User: The target is a DUF861 domain-containing protein from Alphaproteobacteria.

Target sequence: MTETRLDYERDGTTYVGEWAADVGAWRVHYDEWEFCHVLEGVCELTPDGGAPQRYTAGDSFVIEPGFSGVWRVVEPMRKRFVVRIG

Starting nanobody, numbered sequentially along the chain: QVQLVESGGGLVQAGGSLRLSCAASGIDFNLFAMAWYRQDPGKQRALVARISPLGKTTYDDSVKGRFTISRDNAKNTVHLQMNSLKPEDTAVYYCNAEHPFRKREYWGQGTQVTVSS

This is the structural model for those sequences.
Amino acid sequence: MTETRLDYERDGTTYVGEWAADVGAWRVHYDEWEFCHVLEGVCELTPDGGAPQRYTAGDSFVIEPGFSGVWRVVEPMRKRFVVRIG
Amino acid sequence: QVQLVESGGGLVQAGGSLRLSCAASGIDFNLFAMAWYRQDPGKQRALVARISPLGKTTYDDSVKGRFTISRDNAKNTVHLQMNSLKPEDTAVYYCNAEHPFRKREYWGQGTQVTVSS
């Protein structure tokens, strides 16, 4: 289960919000740029052909356009995010 | 499974009003831009009105001032209030949901609106 709440949008290209998810894993592909700041919980992002990258509360990271891989939530998590399209 | 179900279409005399409704299930509704499109026989679907996740609205010039799009995120519904209807508003109207930053788009089955002179 995932939940997203948006609290800012501009020109159809920039979105800011908060995302929460229970334990699980799924494939993702990003056409967009995303900044993430983990508020609680644990996730691992595994790029195709690469090693898992683990993030916990207080960590920040960027997902570049073109990323493909697996998003794994290891402990139920929340993050703030900024997404830019285009 | 994602479903968009339209209702509220029908036959109305020119100058009258209709309110279209679209109920969404199977999506995180508050994330999606919602829209109404119309389709005339033999033509491609055309945007009538769109409402962003945070409520910014866009209208086709031909309906500005007459139609109002609105959303109720608590009920997962989007509405099109159609006032001062004209015979040229006659078409099949489709509900559309589009994720603002993922390639995910869904369509309803359509509802017929017929405006008689």
């Amino acid at each position: 289960m995932t939940e997203t709440r948006l609290d800012y949008e501009r020109d159809g290209t920039t979105y800011v919000g908060e995302w929460a998810a229970d334990v699980g894993a799924w494939r993702v592909h990003y056409d967009e740029w995303e900044f993430c700041h983990v508020l609680e919980g644990v996730c691992e992002l595994t790029p195709d052909g690469g090693a898992p990258q683990r993030y916990t509360a207080g960590d920040s990271f960027v997902i570049e356009p073109g990323f493909s891989g697996v998003w794994r939530v290891v402990e139920p998590m929340r993050k703030r995010f900024v997404v830019r399209i285009g | 499974q994602v479903q968009l179900v339209e209702s509220g279409g029908g036959l109305v005399q020119a100058g009258g009003s209709l309110r279209l409704s679209c109920a969404a299930s199977g999506i995180d509704f508050n994330l999606f831009a919602m829209a109404w499109y119309r389709q005339d026989p033999g033509k491609q679907r055309a945007l009538v009105a769109r409402i962003s996740p945070l409520g910014k609205t866009t209208y086709d010039d031909s309906v500005k001032g007459r139609f109002t799009i609105s959303r109720d995120n608590a009920k997962n519904t989007v509405h099109l209030q159609m006032n001062s209807l004209k015979p040229e508003d006659t078409a099949v109207y489709y509900c559309n949901a589009e994720h603002p930053f993922r390639k995910r788009e869904y369509w309803g089955q359509g509802t017929q609106v017929t405006v008689s002179s």

Expert: All structures and outcomes here are computed, and none has been measured in an experiment.

User: Binder P53, in CDR2, rests against target L6. What does P53Y do?

Expert: It comes out behind in the prediction, so the starting design remains the template. The variant has no reliable docked position, which leaves its contacts unknown. A tyrosine may be too bulky here, or the loop may need proline's rigidity.

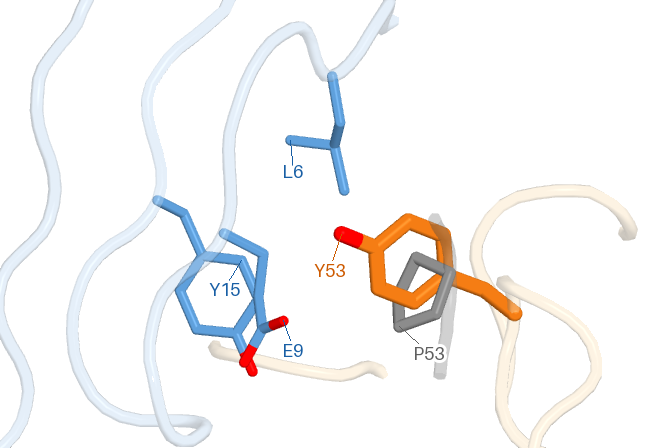
P53Y beside target L6, E9 and Y15, with the old side chain in gray, the new one in orange and target residues in blue. These views use one predicted model apiece and draw its polar contacts as dashes; only those that persist from model to model count as bonds in the text.

User: In CDR3, K103 forms a salt bridge with target D31. How does K103Y fare?

Expert: Predicted affinity is lower, and the swap is dropped. The tyrosine only grazes D31. It probably gives up the attraction between lysine and aspartate without finding a surface for its ring.

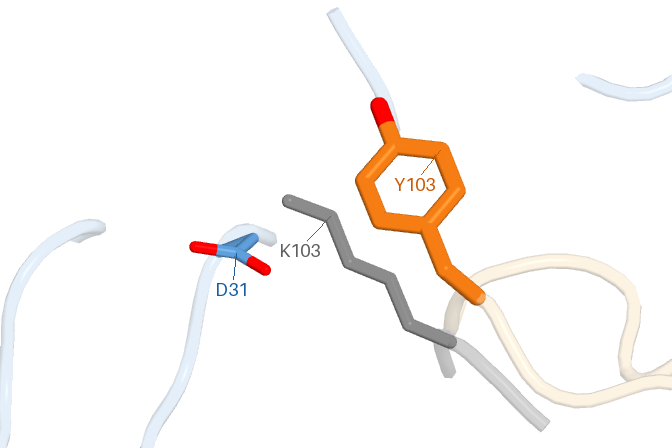
K103Y with target D31.

User: Its neighbor R102 lies against target Y30 and makes a salt bridge with target E32. What about R102N?

Expert: The prediction is about level, and the template stays. The short, neutral asparagine keeps no consistent contact, and binder K103 loses its bridge to D31 as well. These charge pairs seem to contribute little, perhaps because water competes for them. That also suggests a lost bridge is not the whole explanation for K103Y.

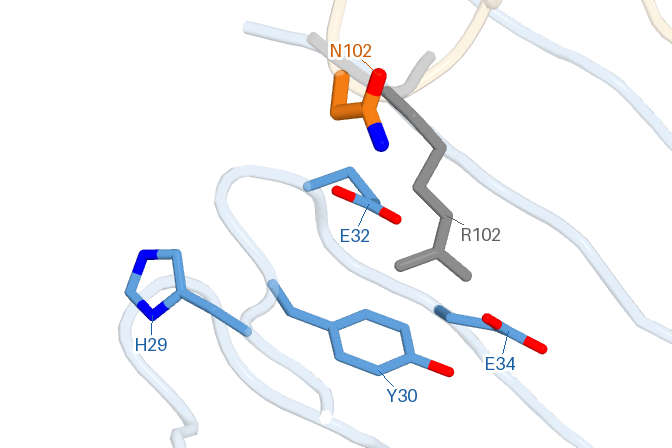
R102N with target H29, Y30, E32 and E34.

User: F101, also in CDR3, sits against target Y15, V83 and I85. What happens with F101A?

Expert: There is a large predicted loss, so phenylalanine stays. The nanobody can no longer be placed on the target with confidence. Cutting the ring back to a methyl group likely leaves a hydrophobic patch uncovered, and the interface appears to depend on covering it.

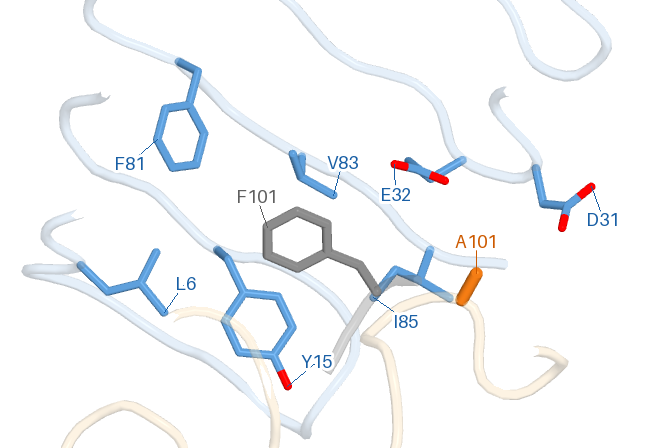
F101A with target L6, Y15, D31, E32, F81, V83 and I85.

User: And F101L, at the same three target residues?

Expert: It ranks worse than the template and is set aside. Leucine still meets Y15 and V83 but misses I85. Hydrophobic character alone seems insufficient without the reach and flat face of a ring.

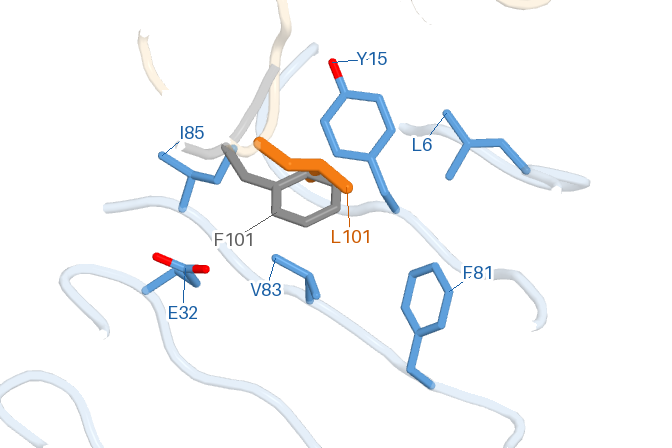
F101L with target L6, Y15, E32, F81, V83 and I85.

User: What does F101W do against that Y15, V83 and I85 patch?

Expert: It comes out ahead in the prediction and becomes the template. Tryptophan keeps all three contacts and adds target L6, E32 and F81. Binder R102 also settles against E32, while K103 loses its bridge to D31. The wider double ring probably buries more of the hydrophobic surface on the target's strands.

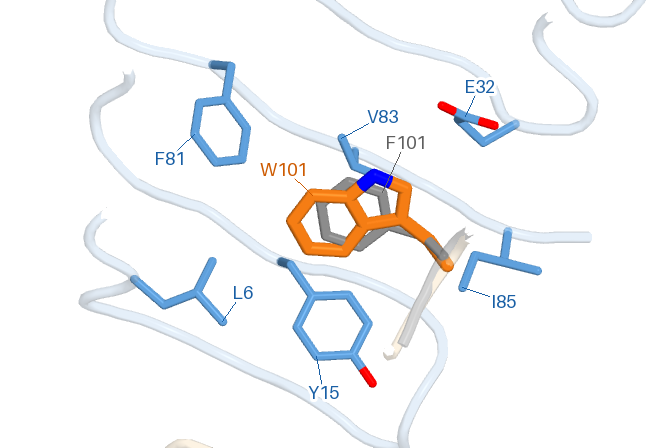
F101W with target L6, Y15, E32, F81, V83 and I85.

User: In CDR2, S52 hydrogen-bonds to target E9. How does S52K compare?

Expert: Predicted affinity hardly moves, and serine is kept. Despite its opposite charge, the lysine only brushes E9. Binder L54 loses its backbone hydrogen bond to E9 and W101 loses touch with target L6, while binder N30 gains a hydrogen bond to the backbone of target T4 and W101 gains one to E32. These shifts may roughly cancel.

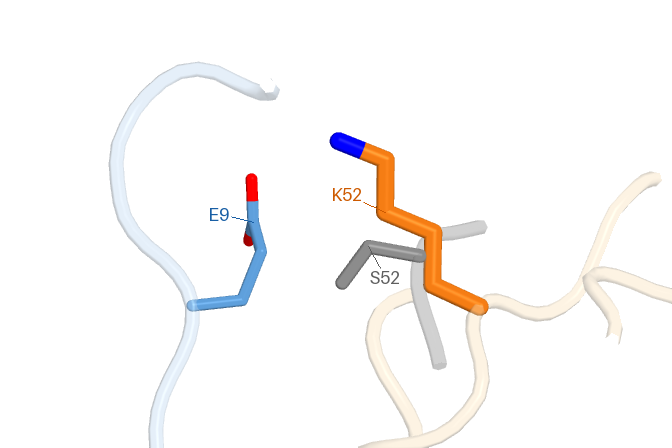
S52K with target E9.

User: In the template, N30 in CDR1 has no lasting contact with the target. What comes of N30H?

Expert: This is a predicted gain, and the template now carries N30H+F101W. The histidine hydrogen-bonds to the backbone of target T4. Elsewhere, binder K103 regains its bridge to D31, and R102 lies less closely against E32. Histidine's slightly longer reach may help it engage the strand's backbone and secure CDR1.

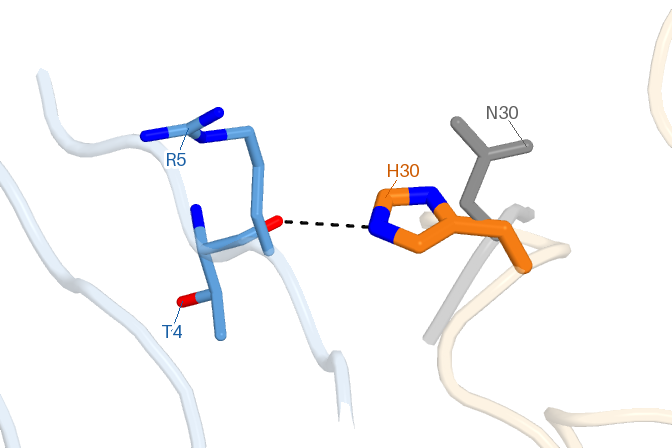
N30H with target T4 and R5.

User: G55 in CDR2 makes only glancing contact with target E9. What about G55H?

Expert: The variant falls behind in the prediction and is not kept. Histidine finds no stable partner, and binder L54 loses its backbone hydrogen bond to E9. Glycine can adopt backbone angles that other residues resist, so it may allow the turn that presents L54.

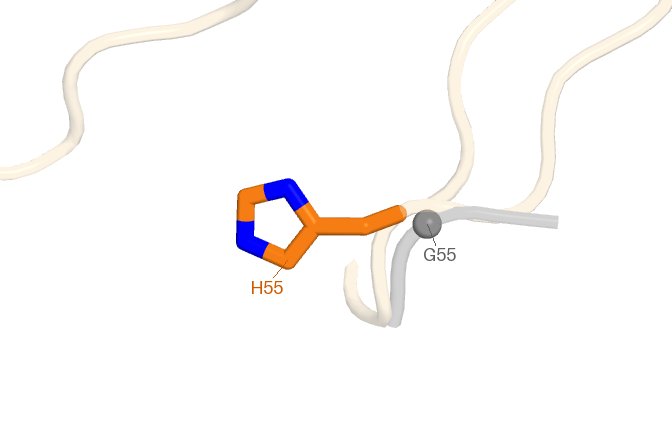
G55H, with no target residue near enough to be drawn.

User: Back at P53, which touches target L6, what does P53L give?

Expert: Predicted affinity is much lower, so proline stays. Leucine contacts L6 and also target Y15, but binder L31 comes away from L6 and L54 from target D7. The larger side chain appears to displace its neighbors, so an added contact can accompany a poorer overall fit.

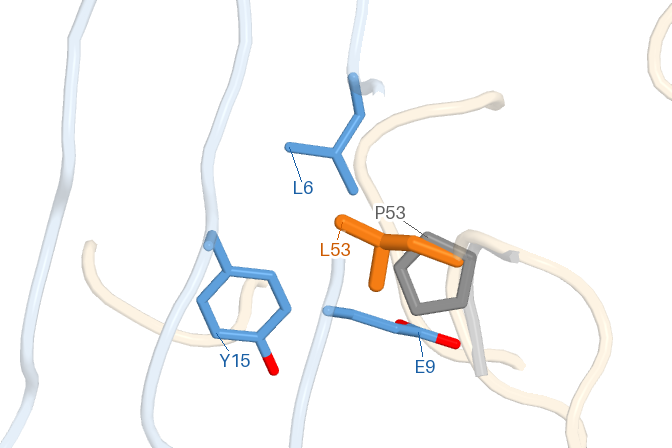
P53L with target L6, E9 and Y15.

User: W101 touches target L6, Y15, E32, F81, V83 and I85. How does W101H fare?

Expert: It ranks far worse, and the template is unchanged. No dependable binding position emerges. Histidine is aromatic, but its ring is small and polar, which probably suits this largely hydrophobic patch poorly.

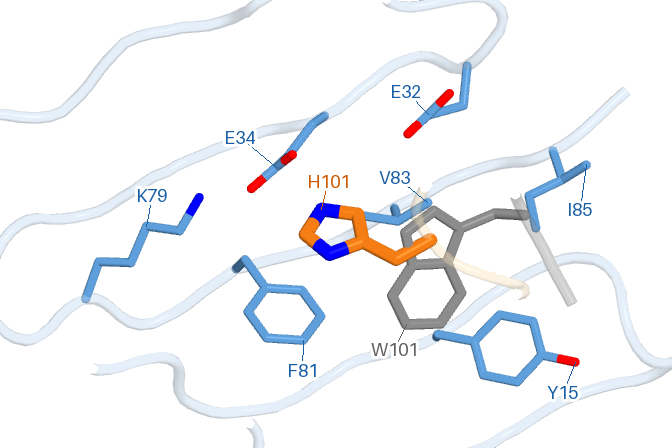
W101H with target Y15, E32, E34, K79, F81, V83 and I85.

User: And W101S, replacing the same tryptophan on that patch?

Expert: The predicted loss is large, and tryptophan is retained. Here too, the model cannot settle on how the proteins meet. Serine offers almost no hydrophobic surface, so it likely leaves the patch bare, as alanine would.

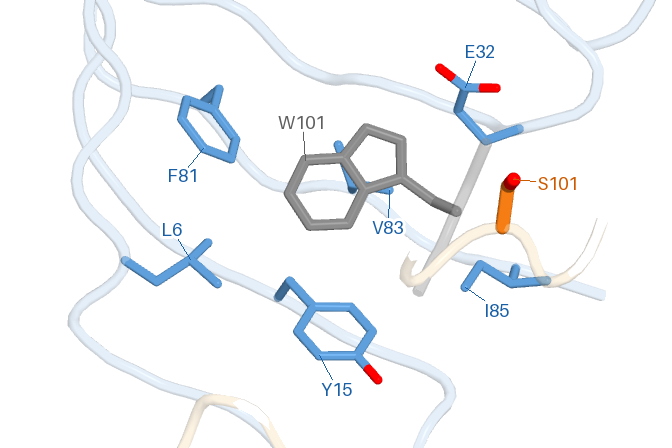
W101S laid onto the template's pose, with target L6, Y15, E32, F81, V83 and I85.

User: The template's R102 has a salt bridge with target E32. What does R102Q change?

Expert: It ranks about the same, so arginine stays. Glutamine makes no persistent contact with the target. As with asparagine, the bridge disappears at no clear cost, suggesting that this position bears little of the load.

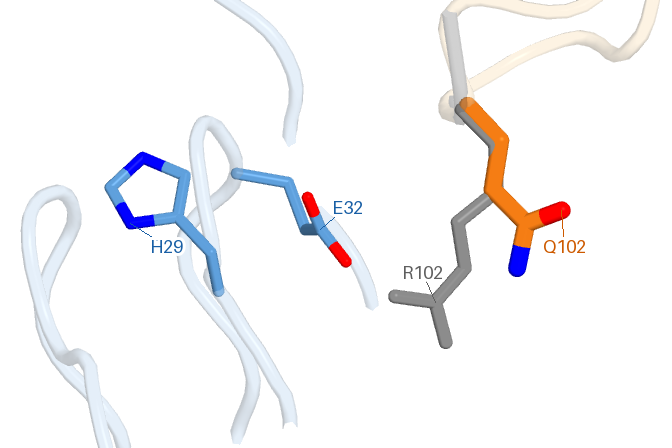
R102Q with target H29 and E32.

User: What about W101M, where the tryptophan spans the patch from target L6 to I85?

Expert: It comes out far behind in the prediction and is discarded. Methionine reaches L6, Y15, F81 and V83 but misses E32 and I85, and binder L54 loses contact with target D7. A thin, flexible chain can touch much of the patch, yet probably cannot cover it as a broad, rigid ring does.

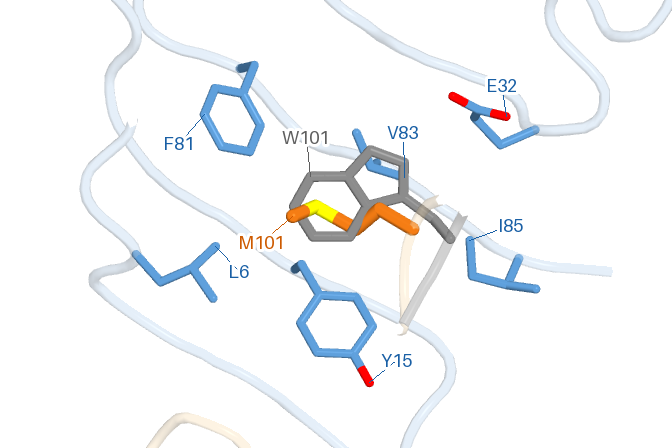
W101M with target L6, Y15, E32, F81, V83 and I85.

User: P100, in CDR3, leans on target Y15. How does P100A do?

Expert: Predicted affinity is higher, making N30H+P100A+F101W the template. Alanine keeps the Y15 contact. Binder K103 now lies against target D31 as well as bridging to it, while L54 loses its contact with D7. These small shifts don't clearly explain the gain, though removing proline's constraint may let CDR3 seat W101 more comfortably.

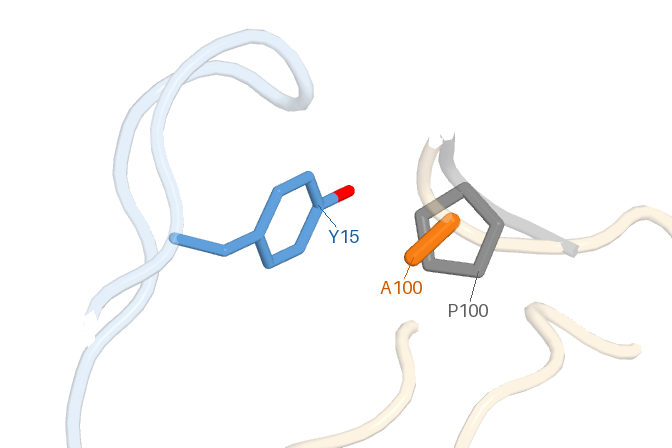
P100A with target Y15.

User: What is the result of P53I, at the proline next to target L6?

Expert: The variant ranks far worse and is not carried forward. Its placement on the target is too uncertain to read contacts from. Isoleucine, leucine and tyrosine are all bulkier than proline and lack its backbone ring, so either crowding or an altered loop shape could account for their losses.

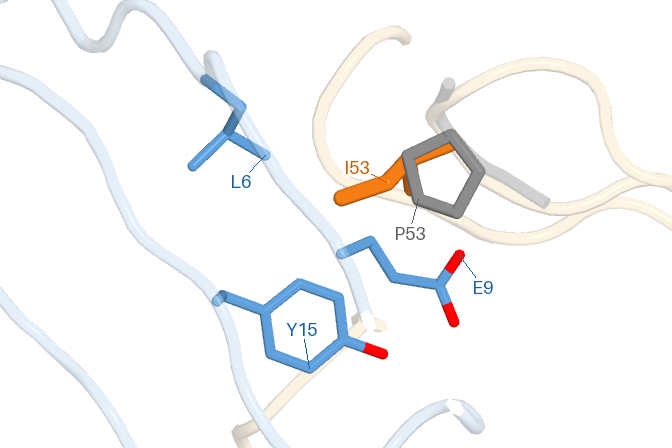
P53I with target L6, E9 and Y15.

User: How does W101T compare, given the tryptophan's contacts with target L6, Y15, E32, F81, V83 and I85?

Expert: It brings a large predicted loss, leaving the template as it is. Of those contacts, threonine keeps only V83. Binder P53 picks up target Y15, and K103 loses its bridge to D31. A short, partly polar side chain seems unable to fill the space the ring occupies.

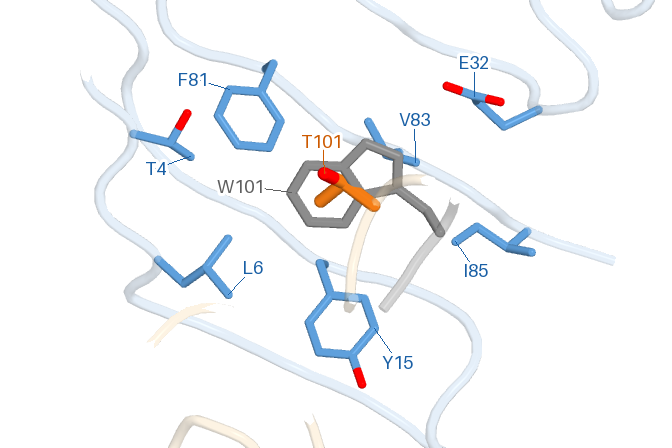
W101T with target T4, L6, Y15, E32, F81, V83 and I85.

User: R102 now lies against target E32 and forms a salt bridge with it. What happens with R102Y?

Expert: The two are about even in the prediction, and arginine remains. Tyrosine still rests against E32, without the charge pairing. Since asparagine and glutamine are also tolerated, neither charge nor a particular size seems necessary here.

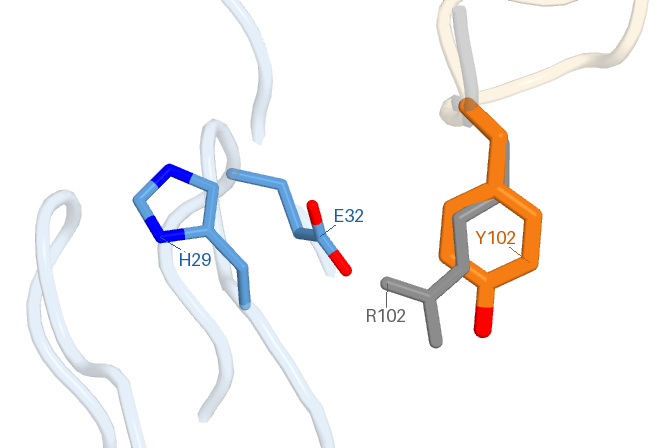
R102Y with target H29 and E32.

User: S52 has its hydrogen bond to target E9. What does S52F do?

Expert: Predicted affinity is essentially unchanged, so the swap is not adopted. Phenylalanine gives up that bond and meets target G12. Binder G55 gains a backbone hydrogen bond to E9, P53 reaches target Y15, and L54 regains D7. As with lysine, nearby adjustments may make up for the serine's bond.

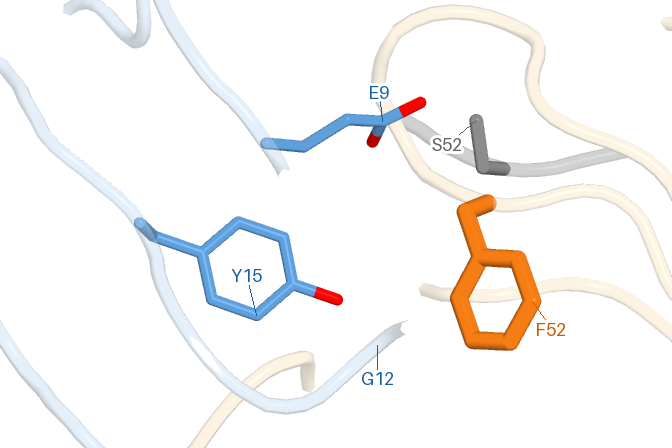
S52F with target E9, G12 and Y15.

User: Which design is best overall?

Expert: It is N30H+P100A+F101W, which ranks far better than the starting nanobody and has a confidently predicted interface. Each of its swaps gives a predicted gain when added on its own to the template of the time.

Final sequence: QVQLVESGGGLVQAGGSLRLSCAASGIDFHLFAMAWYRQDPGKQRALVARISPLGKTTYDDSVKGRFTISRDNAKNTVHLQMNSLKPEDTAVYYCNAEHAWRKREYWGQGTQVTVSS

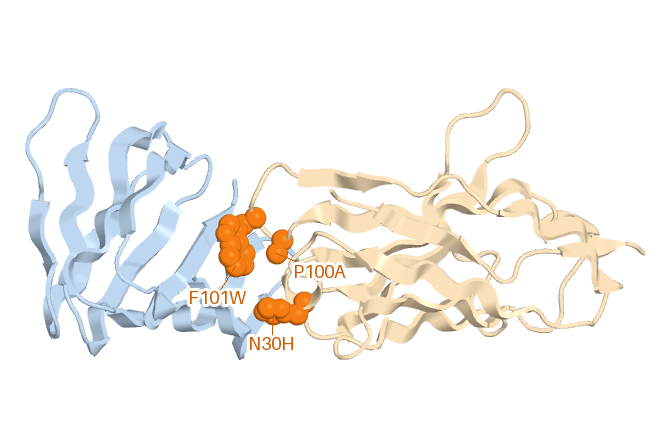
The whole final complex, with the target in pale blue, the binder in pale orange and side chains that differ from the start as orange spheres.

User: What does this target want from a binder?

Expert: Above all, the predictions favor a large hydrophobic ring at binder position 101, covering target L6, Y15, F81, V83 and I85 and reaching E32. Tryptophan does best, ahead of phenylalanine, while small, polar and nonaromatic replacements fall behind. Next to it, alanine is preferred to proline at 100, against target Y15.

Along the target strand from T4 to E9, the predictions favor histidine at binder position 30, bonding to the T4 backbone, and proline at 53, against L6. Glycine is preferred to histidine at 55, probably to preserve the turn. Binder L31 and L54 also lie along this strand, though no swap tests them.

Charge pairs appear secondary. Lysine is favored over tyrosine at binder position 103, near target D31, but positions 52 and 102 accept quite different side chains with little predicted change. The swaps to avoid, by these predictions, are those that shrink the ring at 101 or put bulky side chains at 53 and 55.